Fitting a helical minibinder to a DUF4180 protein

A binder that covers a protein surface displaces the water there. That tends to pay off over hydrocarbon, but polar and charged groups need new partners in return. The site considered here, on a DUF4180 domain-containing protein from Caldilineaceae, posed both problems at once: its largely helical surface mixed aromatic and aliphatic side chains with hydroxyls, amides and charges of both signs.

The target sequence was: MMSNASVDETHPDFSIRFEQRSGYLYVFVSGPRDDLGVSTRFWERIHAQAVDSENNRLLVEEDFPNQLSTVELFEIAKRTTSMFGYRFKIAHVDQRASDMELNRFAETVAANRGLQTRVFSTVSAAEEWLAS

The starting binder, 91 residues long, was: MSRRLRRAARRARRYKKKVLKIVRAEIDKYVKDPKLREKLYRIAEEMLDDIFDLFLRKFRRGEATWKMFERYVEKLRKRFKRYLKGLARRQ

Co-folded model of the target and the binder:
Amino acid sequence: MMSNASVDETHPDFSIRFEQRSGYLYVFVSGPRDDLGVSTRFWERIHAQAVDSENNRLLVEEDFPNQLSTVELFEIAKRTTSMFGYRFKIAHVDQRASDMELNRFAETVAANRGLQTRVFSTVSAAEEWLAS
Amino acid sequence: MSRRLRRAARRARRYKKKVLKIVRAEIDKYVKDPKLREKLYRIAEEMLDDIFDLFLRKFRRGEATWKMFERYVEKLRKRFKRYLKGLARRQ
Repeated sequence: MMSNASVDETHPDFSIRFEQRSGYLYVFVSGPRDDLGVSTRFWERIHAQAVDSENNRLLVEEDFPNQLSTVELFEIAKRTTSMFGYRFKIAHVDQRASDMELNRFAETVAANRGLQTRVFSTVSAAEEWLAS
Repeated sequence: MSRRLRRAARRARRYKKKVLKIVRAEIDKYVKDPKLREKLYRIAEEMLDDIFDLFLRKFRRGEATWKMFERYVEKLRKRFKRYLKGLARRQ
């Protein structure tokens, strides 16, 4: 198995782990509570790492006990589009599969503005999409 | 624009008007600050425009039905209402 460098960081509102994998940057983010501010800060950190590591393919998993509201999802989708742009592909993996239709709302907002993003229930499906 | 897509667009506009009327009434019910009300009206309309644009593209491709679309819009409206109720508790 290939050895991947791992970067672990603890921030006031979230913890984040980065792993360089073959063909994409893996991101795991977790914390006690998500909101628009917390999400904005961790997406800013993800963007910085993606640029610094020269990755334009990202696989992101999140572990927060709560889900963002519709307004928060709308706003974060607009903000991530401003950060990233069309050169990035971002796969979200939500293995809980709860409320996938509502989670895909943010994908719609982002896609309408040129950001390639999609939600998957498994890492292997996300990896296939990122490679395509 | 084809005749089928033109009919779908007209139906979608009528449905959007209905949904927006309901959502604005919900905003008025839960939000008292006039400036926040106006902001939320704009956000609600932007969100609906994004949803309707996606629907029409999928409908053109044969990938969406009215039943699926109406169910999706209703789910998002209910979630937005939960958000408004949360704002009211913090006021």

All structures here were computed, and every verdict on binding came from assessing those predicted interfaces, with nothing measured. The binder met the target through its second and third helices. Each mutant was built on the baseline, the best design up to that point, and compared with it. Mutations always refer to the binder.

The first mutant combined D50M and Y72I. On the second helix, D50 had hydrogen bonded to target N112, including a backbone bond, and formed a salt bridge with target R113. On the third, Y72 had rested against target E101. The pair was disfavored by the calculation, which could not place the binder reliably. Methionine cannot reproduce a carboxylate's polar interactions, a plausible cost, though Y72I may have contributed.

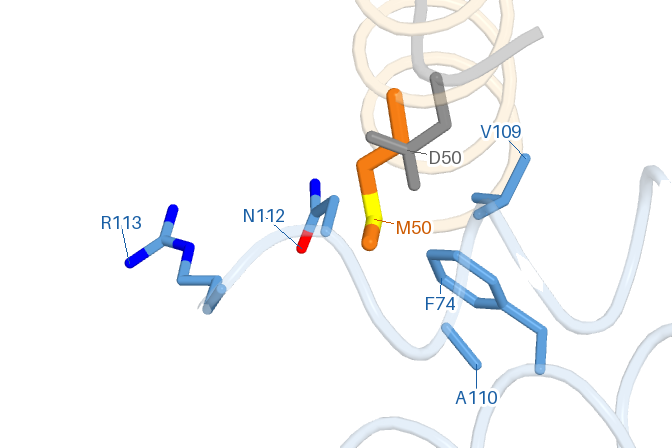
D50M near target F74, V109, A110, N112 and R113, with the old side chain in gray, the new one in orange and target residues in blue. Throughout, dashed lines are the polar contacts of just the one model drawn; the discussion ignores those that don't recur across predictions.

Next came I43V with L76F. I43, on the second helix, had lain against target V71 and F74, and L76, on the third, against target L102 and F105. The result was predicted to be neutral, so the baseline stayed. The shorter valine kept only F74, and the phenylalanine just grazed F105. Both positions remained hydrophobic, which may have been enough.

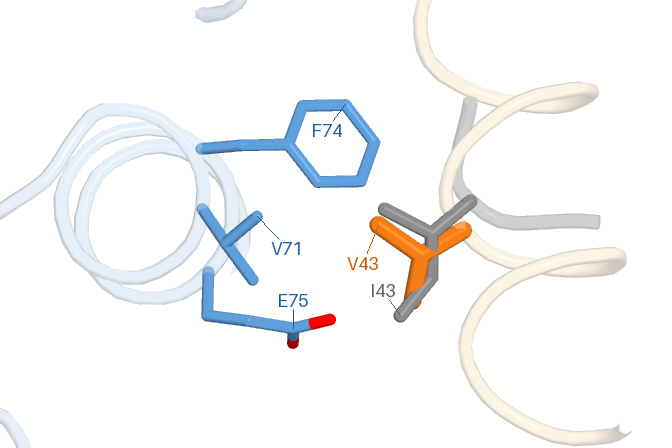
I43V beside target V71, F74 and E75.

M47Y changed a second-helix methionine that had nestled against target T70, F74 and F105. The mutant was expected to be a much weaker binder, and no dependable complex emerged. Methionine is slim and flexible, able to bend around aromatic rings. A rigid tyrosine with a polar tip probably could not fit the same space.

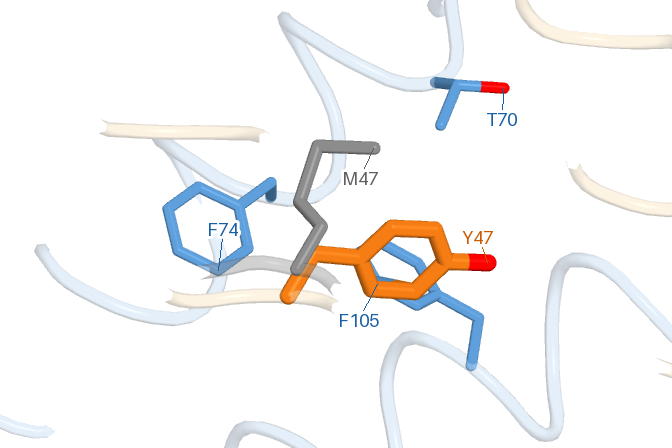
M47Y among target T70, F74 and F105.

I43R and Y83T altered two residues that shared target V71, with I43 also touching target F74 and Y83 reaching target S69. This was a predicted loss, and the binder's position became uncertain. Arginine brought charge to a nonpolar patch, while threonine offered much less surface than tyrosine. Either could have spoiled the cover over V71.

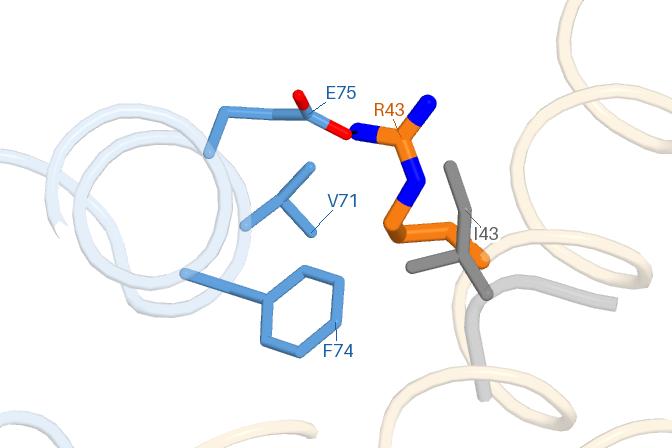
I43R with target V71, F74 and E75.

M47Y was then paired with L54Q, changing the methionine beside target T70, F74 and F105 and a second-helix leucine that had leaned on target T108. The calculation strongly disfavored the combination and gave no trustworthy arrangement of the chains. Since M47Y alone had produced a large predicted loss, this said little about glutamine at 54.

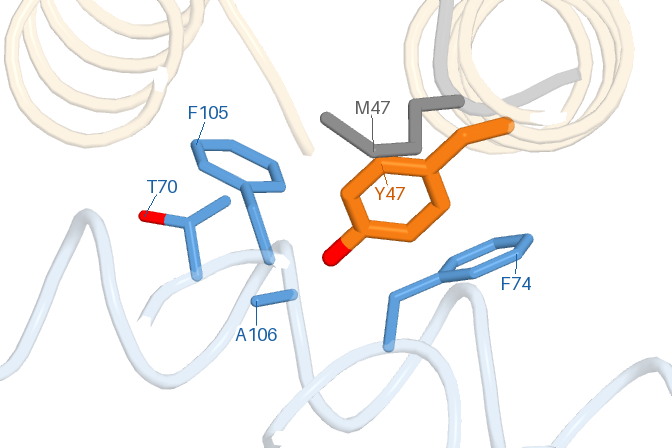
M47Y near target T70, F74, F105 and A106.

Another mutant carried E46F and L76Q. E46, on the second helix, had touched target F74 and formed a salt bridge with target K78, while L76 had covered target L102 and F105. By the model, it was far less likely to bind, and its placement was unresolved. A bulky ring at 46 might have crowded the interface, or an amide at 76 might have been a poor partner for nonpolar neighbors.

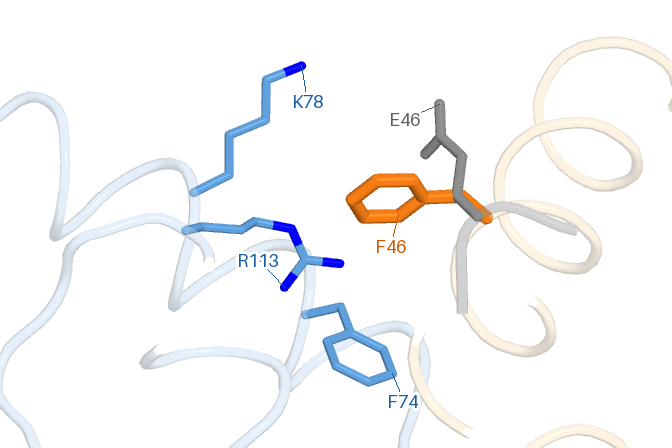
E46F next to target F74, K78 and R113.

V23I was tried together with L76F. V23 sat in the first helix with no consistent target contact, and L76 lay against target L102 and F105. The calculation saw little difference, and neither was kept. I23 stayed out of the interface, while F76 settled against target T70 and F105. Phenylalanine had now been accommodated twice at 76, suggesting some latitude in hydrophobic shape.

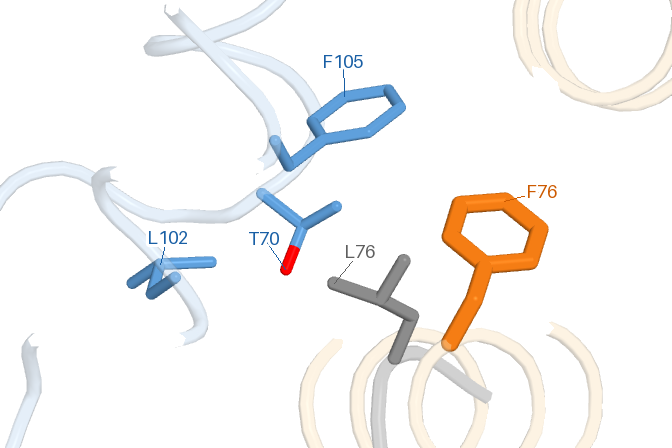
L76F with target T70, L102 and F105.

M47Q and L54Q put amides where methionine had met target T70, F74 and F105 and leucine had met target T108. A large predicted loss followed, with no reliable bound structure. Glutamine is close to methionine in size but much more polar, so burying it among aromatic rings would probably be costly. That fitted a need for a slim, nonpolar residue at 47, although L54Q was not tested separately.

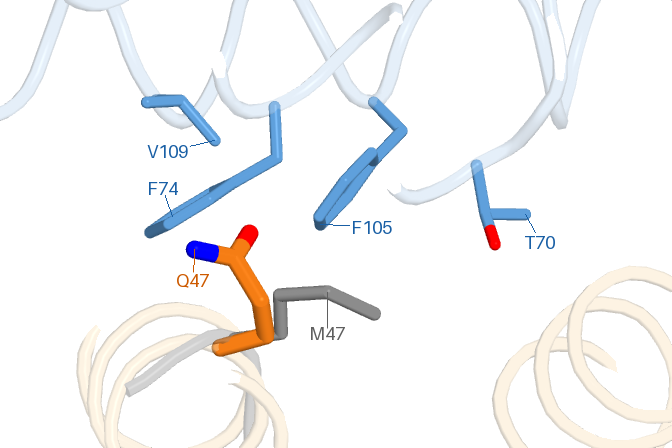
M47Q laid onto the earlier design's pose, with target T70, F74, F105 and V109.

K75P and L76N changed adjacent third-helix residues. Both had touched target L102, and L76 had also touched target F105. Together they were predicted to be deleterious, and the model could not settle on a binding position. Proline lacks the backbone NH that a helix uses for hydrogen bonding, and asparagine removes hydrophobic surface, so either offered an explanation.

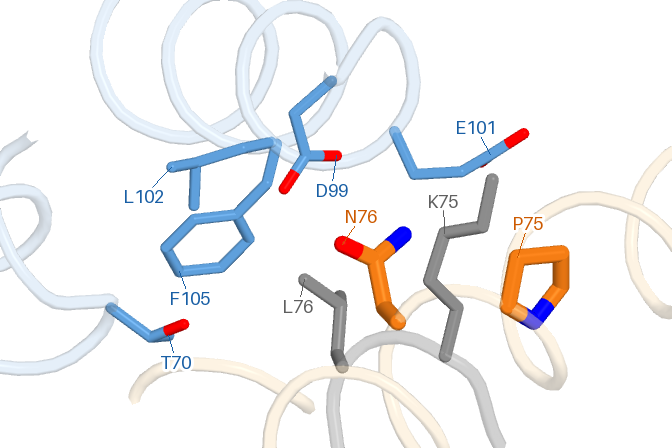
L76N and K75P near target T70, D99, E101, L102 and F105.

Y72L replaced the tyrosine that had rested on target E101. The mutant was expected to bind about as well as the baseline and was set aside. Leucine only brushed E101, so the ring apparently contributed little in this design. That hinted at D50M as the costlier half of the first mutant, though leucine and isoleucine are not interchangeable.

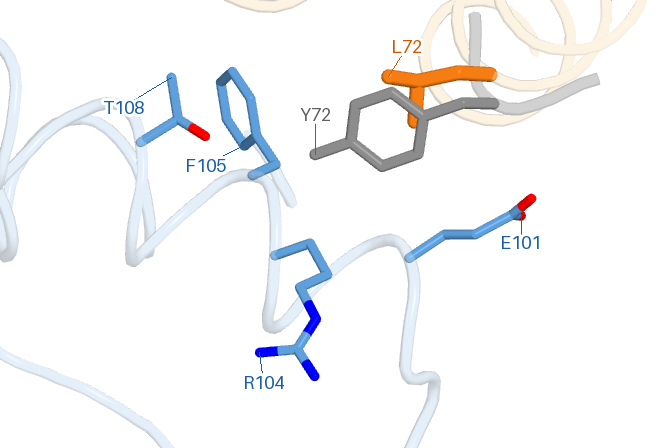
Y72L beside target E101, R104, F105 and T108.

D53I was combined with F80H. D53, on the second helix, had made no lasting target contact, and F80, on the third, had sat against target V71. The pair was favored by the calculation and became the baseline. I53 reached target N112, while H80 lightly touched target T70 and V71. The added packing may have helped, or histidine may have suited the partly polar surroundings, but the credit could not be divided.

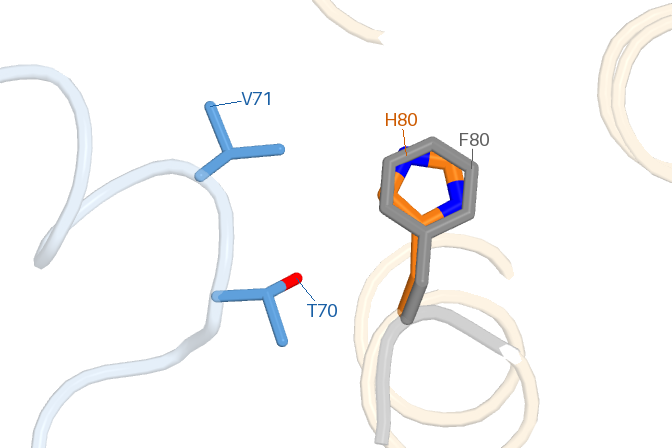
F80H beside target T70 and V71.

On this new baseline, E46F was paired with K75S. E46 had still touched target F74 and paired with target K78, whereas K75 had only skimmed target E101. The mutant was predicted to be highly deleterious and yielded no convincing complex. Because K75 had contributed so little contact, suspicion fell on the phenylalanine, common to two large predicted losses. However, E46F was never isolated, and serine can also destabilize a helix.

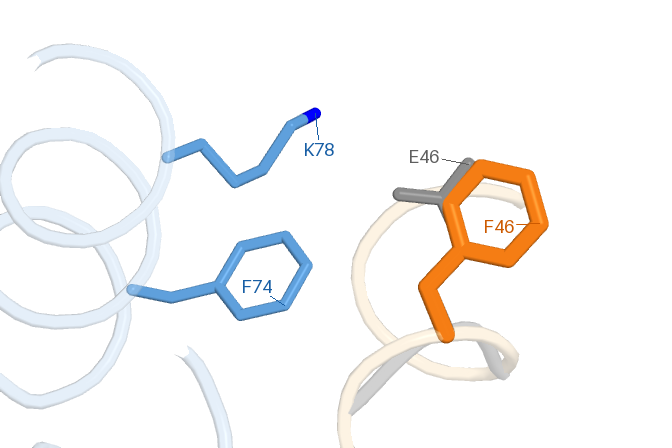
E46F with target F74 and K78.

R57G removed a second-helix side chain that had hydrogen bonded to target N112. The model rated binding as essentially unchanged, and the arginine was retained. Glycine made no persistent target contact, so that bond appeared dispensable, perhaps because binder D50 also engaged N112.

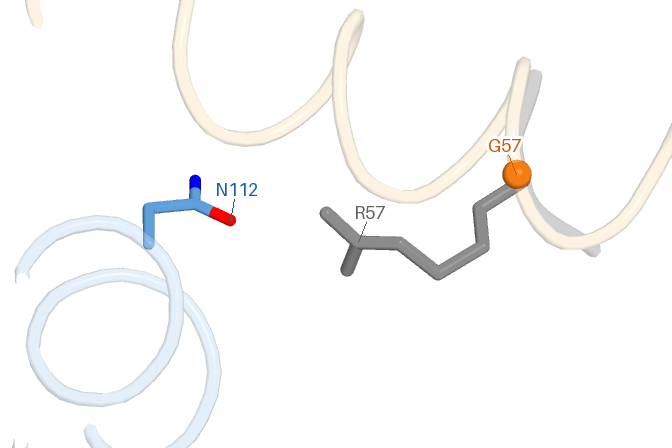
R57G near target N112.

D50Y replaced that aspartate, which in this baseline had touched target V109 as well as bonding to target N112 and R113. The mutant was much less likely to bind, by the model, and could not be positioned with any certainty. Here the loss belonged to position 50 alone. Tyrosine can hydrogen bond, but it is bulky and uncharged, and the site seemed to need a compact carboxylate.

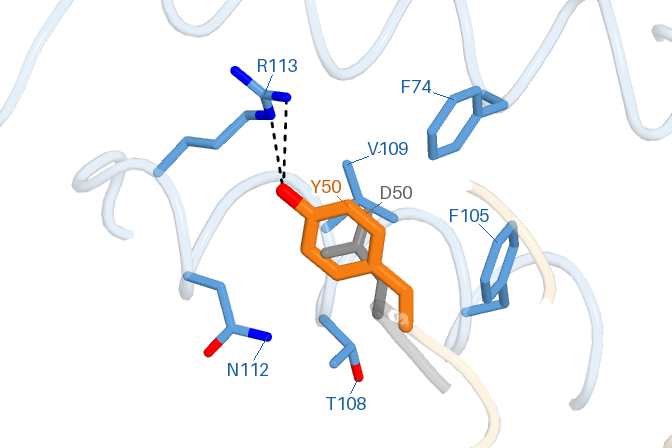
D50Y among target F74, F105, T108, V109, N112 and R113.

L54D put a short acid in place of the leucine that had leaned on target T108. It gave a large predicted gain and was carried forward. D54 kept the packing against T108 and added a hydrogen bond to it. Elsewhere, binder Y72 gained contact with target R104, and binder L76 with target E101. Threonine presents a hydroxyl as well as a methyl group, and leucine could not bond to the hydroxyl. Satisfying it, and perhaps letting the third helix settle differently, probably explained the gain.

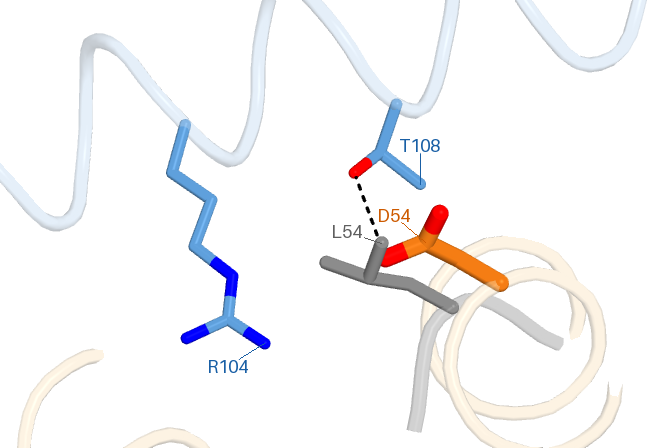
L54D with target R104 and T108.

E46L followed, replacing the glutamate that had touched target F74 and formed the salt bridge with target K78. It was predicted to be neutral and was not adopted. Leucine kept the F74 contact without the bridge, and binder M47 picked up target V71. The charge therefore seemed optional. If E46F had caused the earlier losses, the ring's size or shape was the likelier culprit.

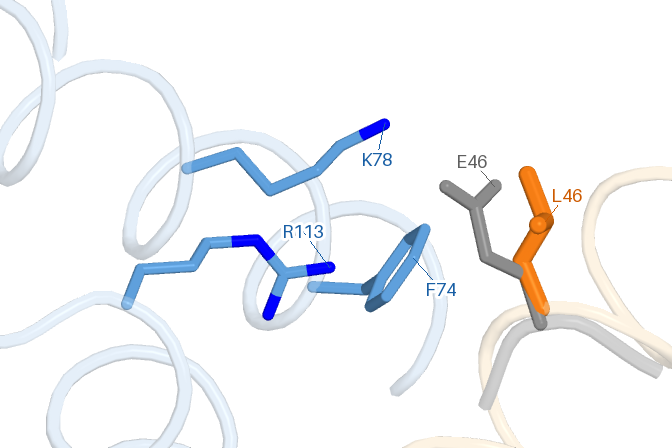
E46L near target F74, K78 and R113.

D50L and R57H changed two partners of target N112. Both had hydrogen bonded to it, and D50 had also paired with target R113. The calculation disfavored this mutant by a wide margin. L50 lay against target F74, V109 and N112 but made none of the polar bonds, and H57 had no stable contact. Binder D54 lost its hydrogen bond to target T108, while binder L76 and H80 lost target E101 and T70, respectively. Since removing R57 had been tolerated earlier, D50L was the likelier cause: nonpolar contact apparently could not replace the aspartate's bonds.

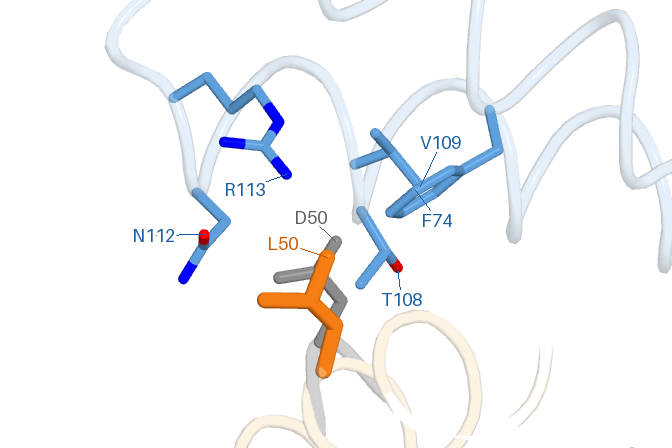
D50L with target F74, T108, V109, N112 and R113.

M68Q and R79Q both lay in the third helix. M68 had made no regular target contact, while R79 had hydrogen bonded to target Q67, touched target T70 and L102, and formed a salt bridge with target D99. The mutant was expected to be a stronger binder and replaced the baseline. Q68 stayed off the target, and Q79 kept L102 and hydrogen bonded to D99. A shorter, neutral donor may have suited that spot, but the reduced contacts did not explain the gain, and an indirect effect of M68Q remained possible.

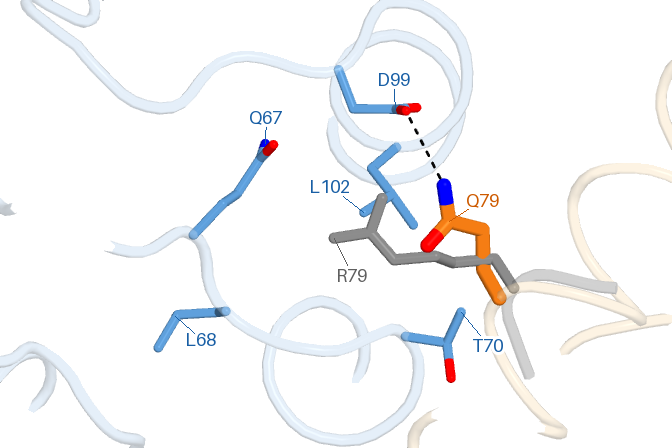
R79Q near target Q67, L68, T70, D99 and L102.

That design was the best overall, carrying D53I, L54D, M68Q, R79Q and F80H. It was a large predicted gain over the start, with a confidently modelled interface. In this model D54 still lay against target T108, but their hydrogen bond and the I53 contact were no longer evident, so those explanations remained tentative.

The final sequence was: MSRRLRRAARRARRYKKKVLKIVRAEIDKYVKDPKLREKLYRIAEEMLDDIFIDFLRKFRRGEATWKQFERYVEKLRKQHKRYLKGLARRQ

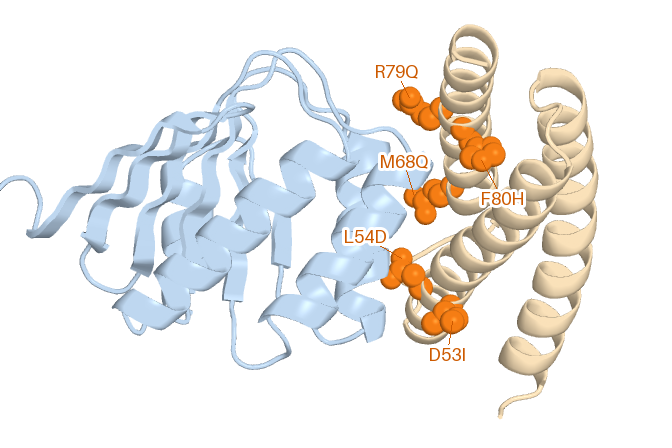
The final complex, with the target in pale blue, the binder in pale orange and side chains that differ from the start as orange spheres.

For this target, the predictions favored hydrophobic cover over V71, F74 and F105, with short polar side chains alongside. On the binder, that meant flexible methionine at 47, supported by I51, and nonpolar residues at 43 and 76, where valine and phenylalanine were tolerated. Y83 covered target S69 and V71. The clearest polar preferences were aspartate at 50, facing target N112 and R113, and aspartate at 54, facing target T108. I53 with H80, and Q68 with Q79, were favored as pairs, while the charge at 46 and the side chain at 57 looked expendable.

The predictions argued against tyrosine at 47 and against bulky or nonpolar replacements for D50. Less certainly, because the mutations came in pairs, they discouraged polar or charged residues at 43, 47 and 76, phenylalanine at 46, threonine at 83, and proline or serine at 75.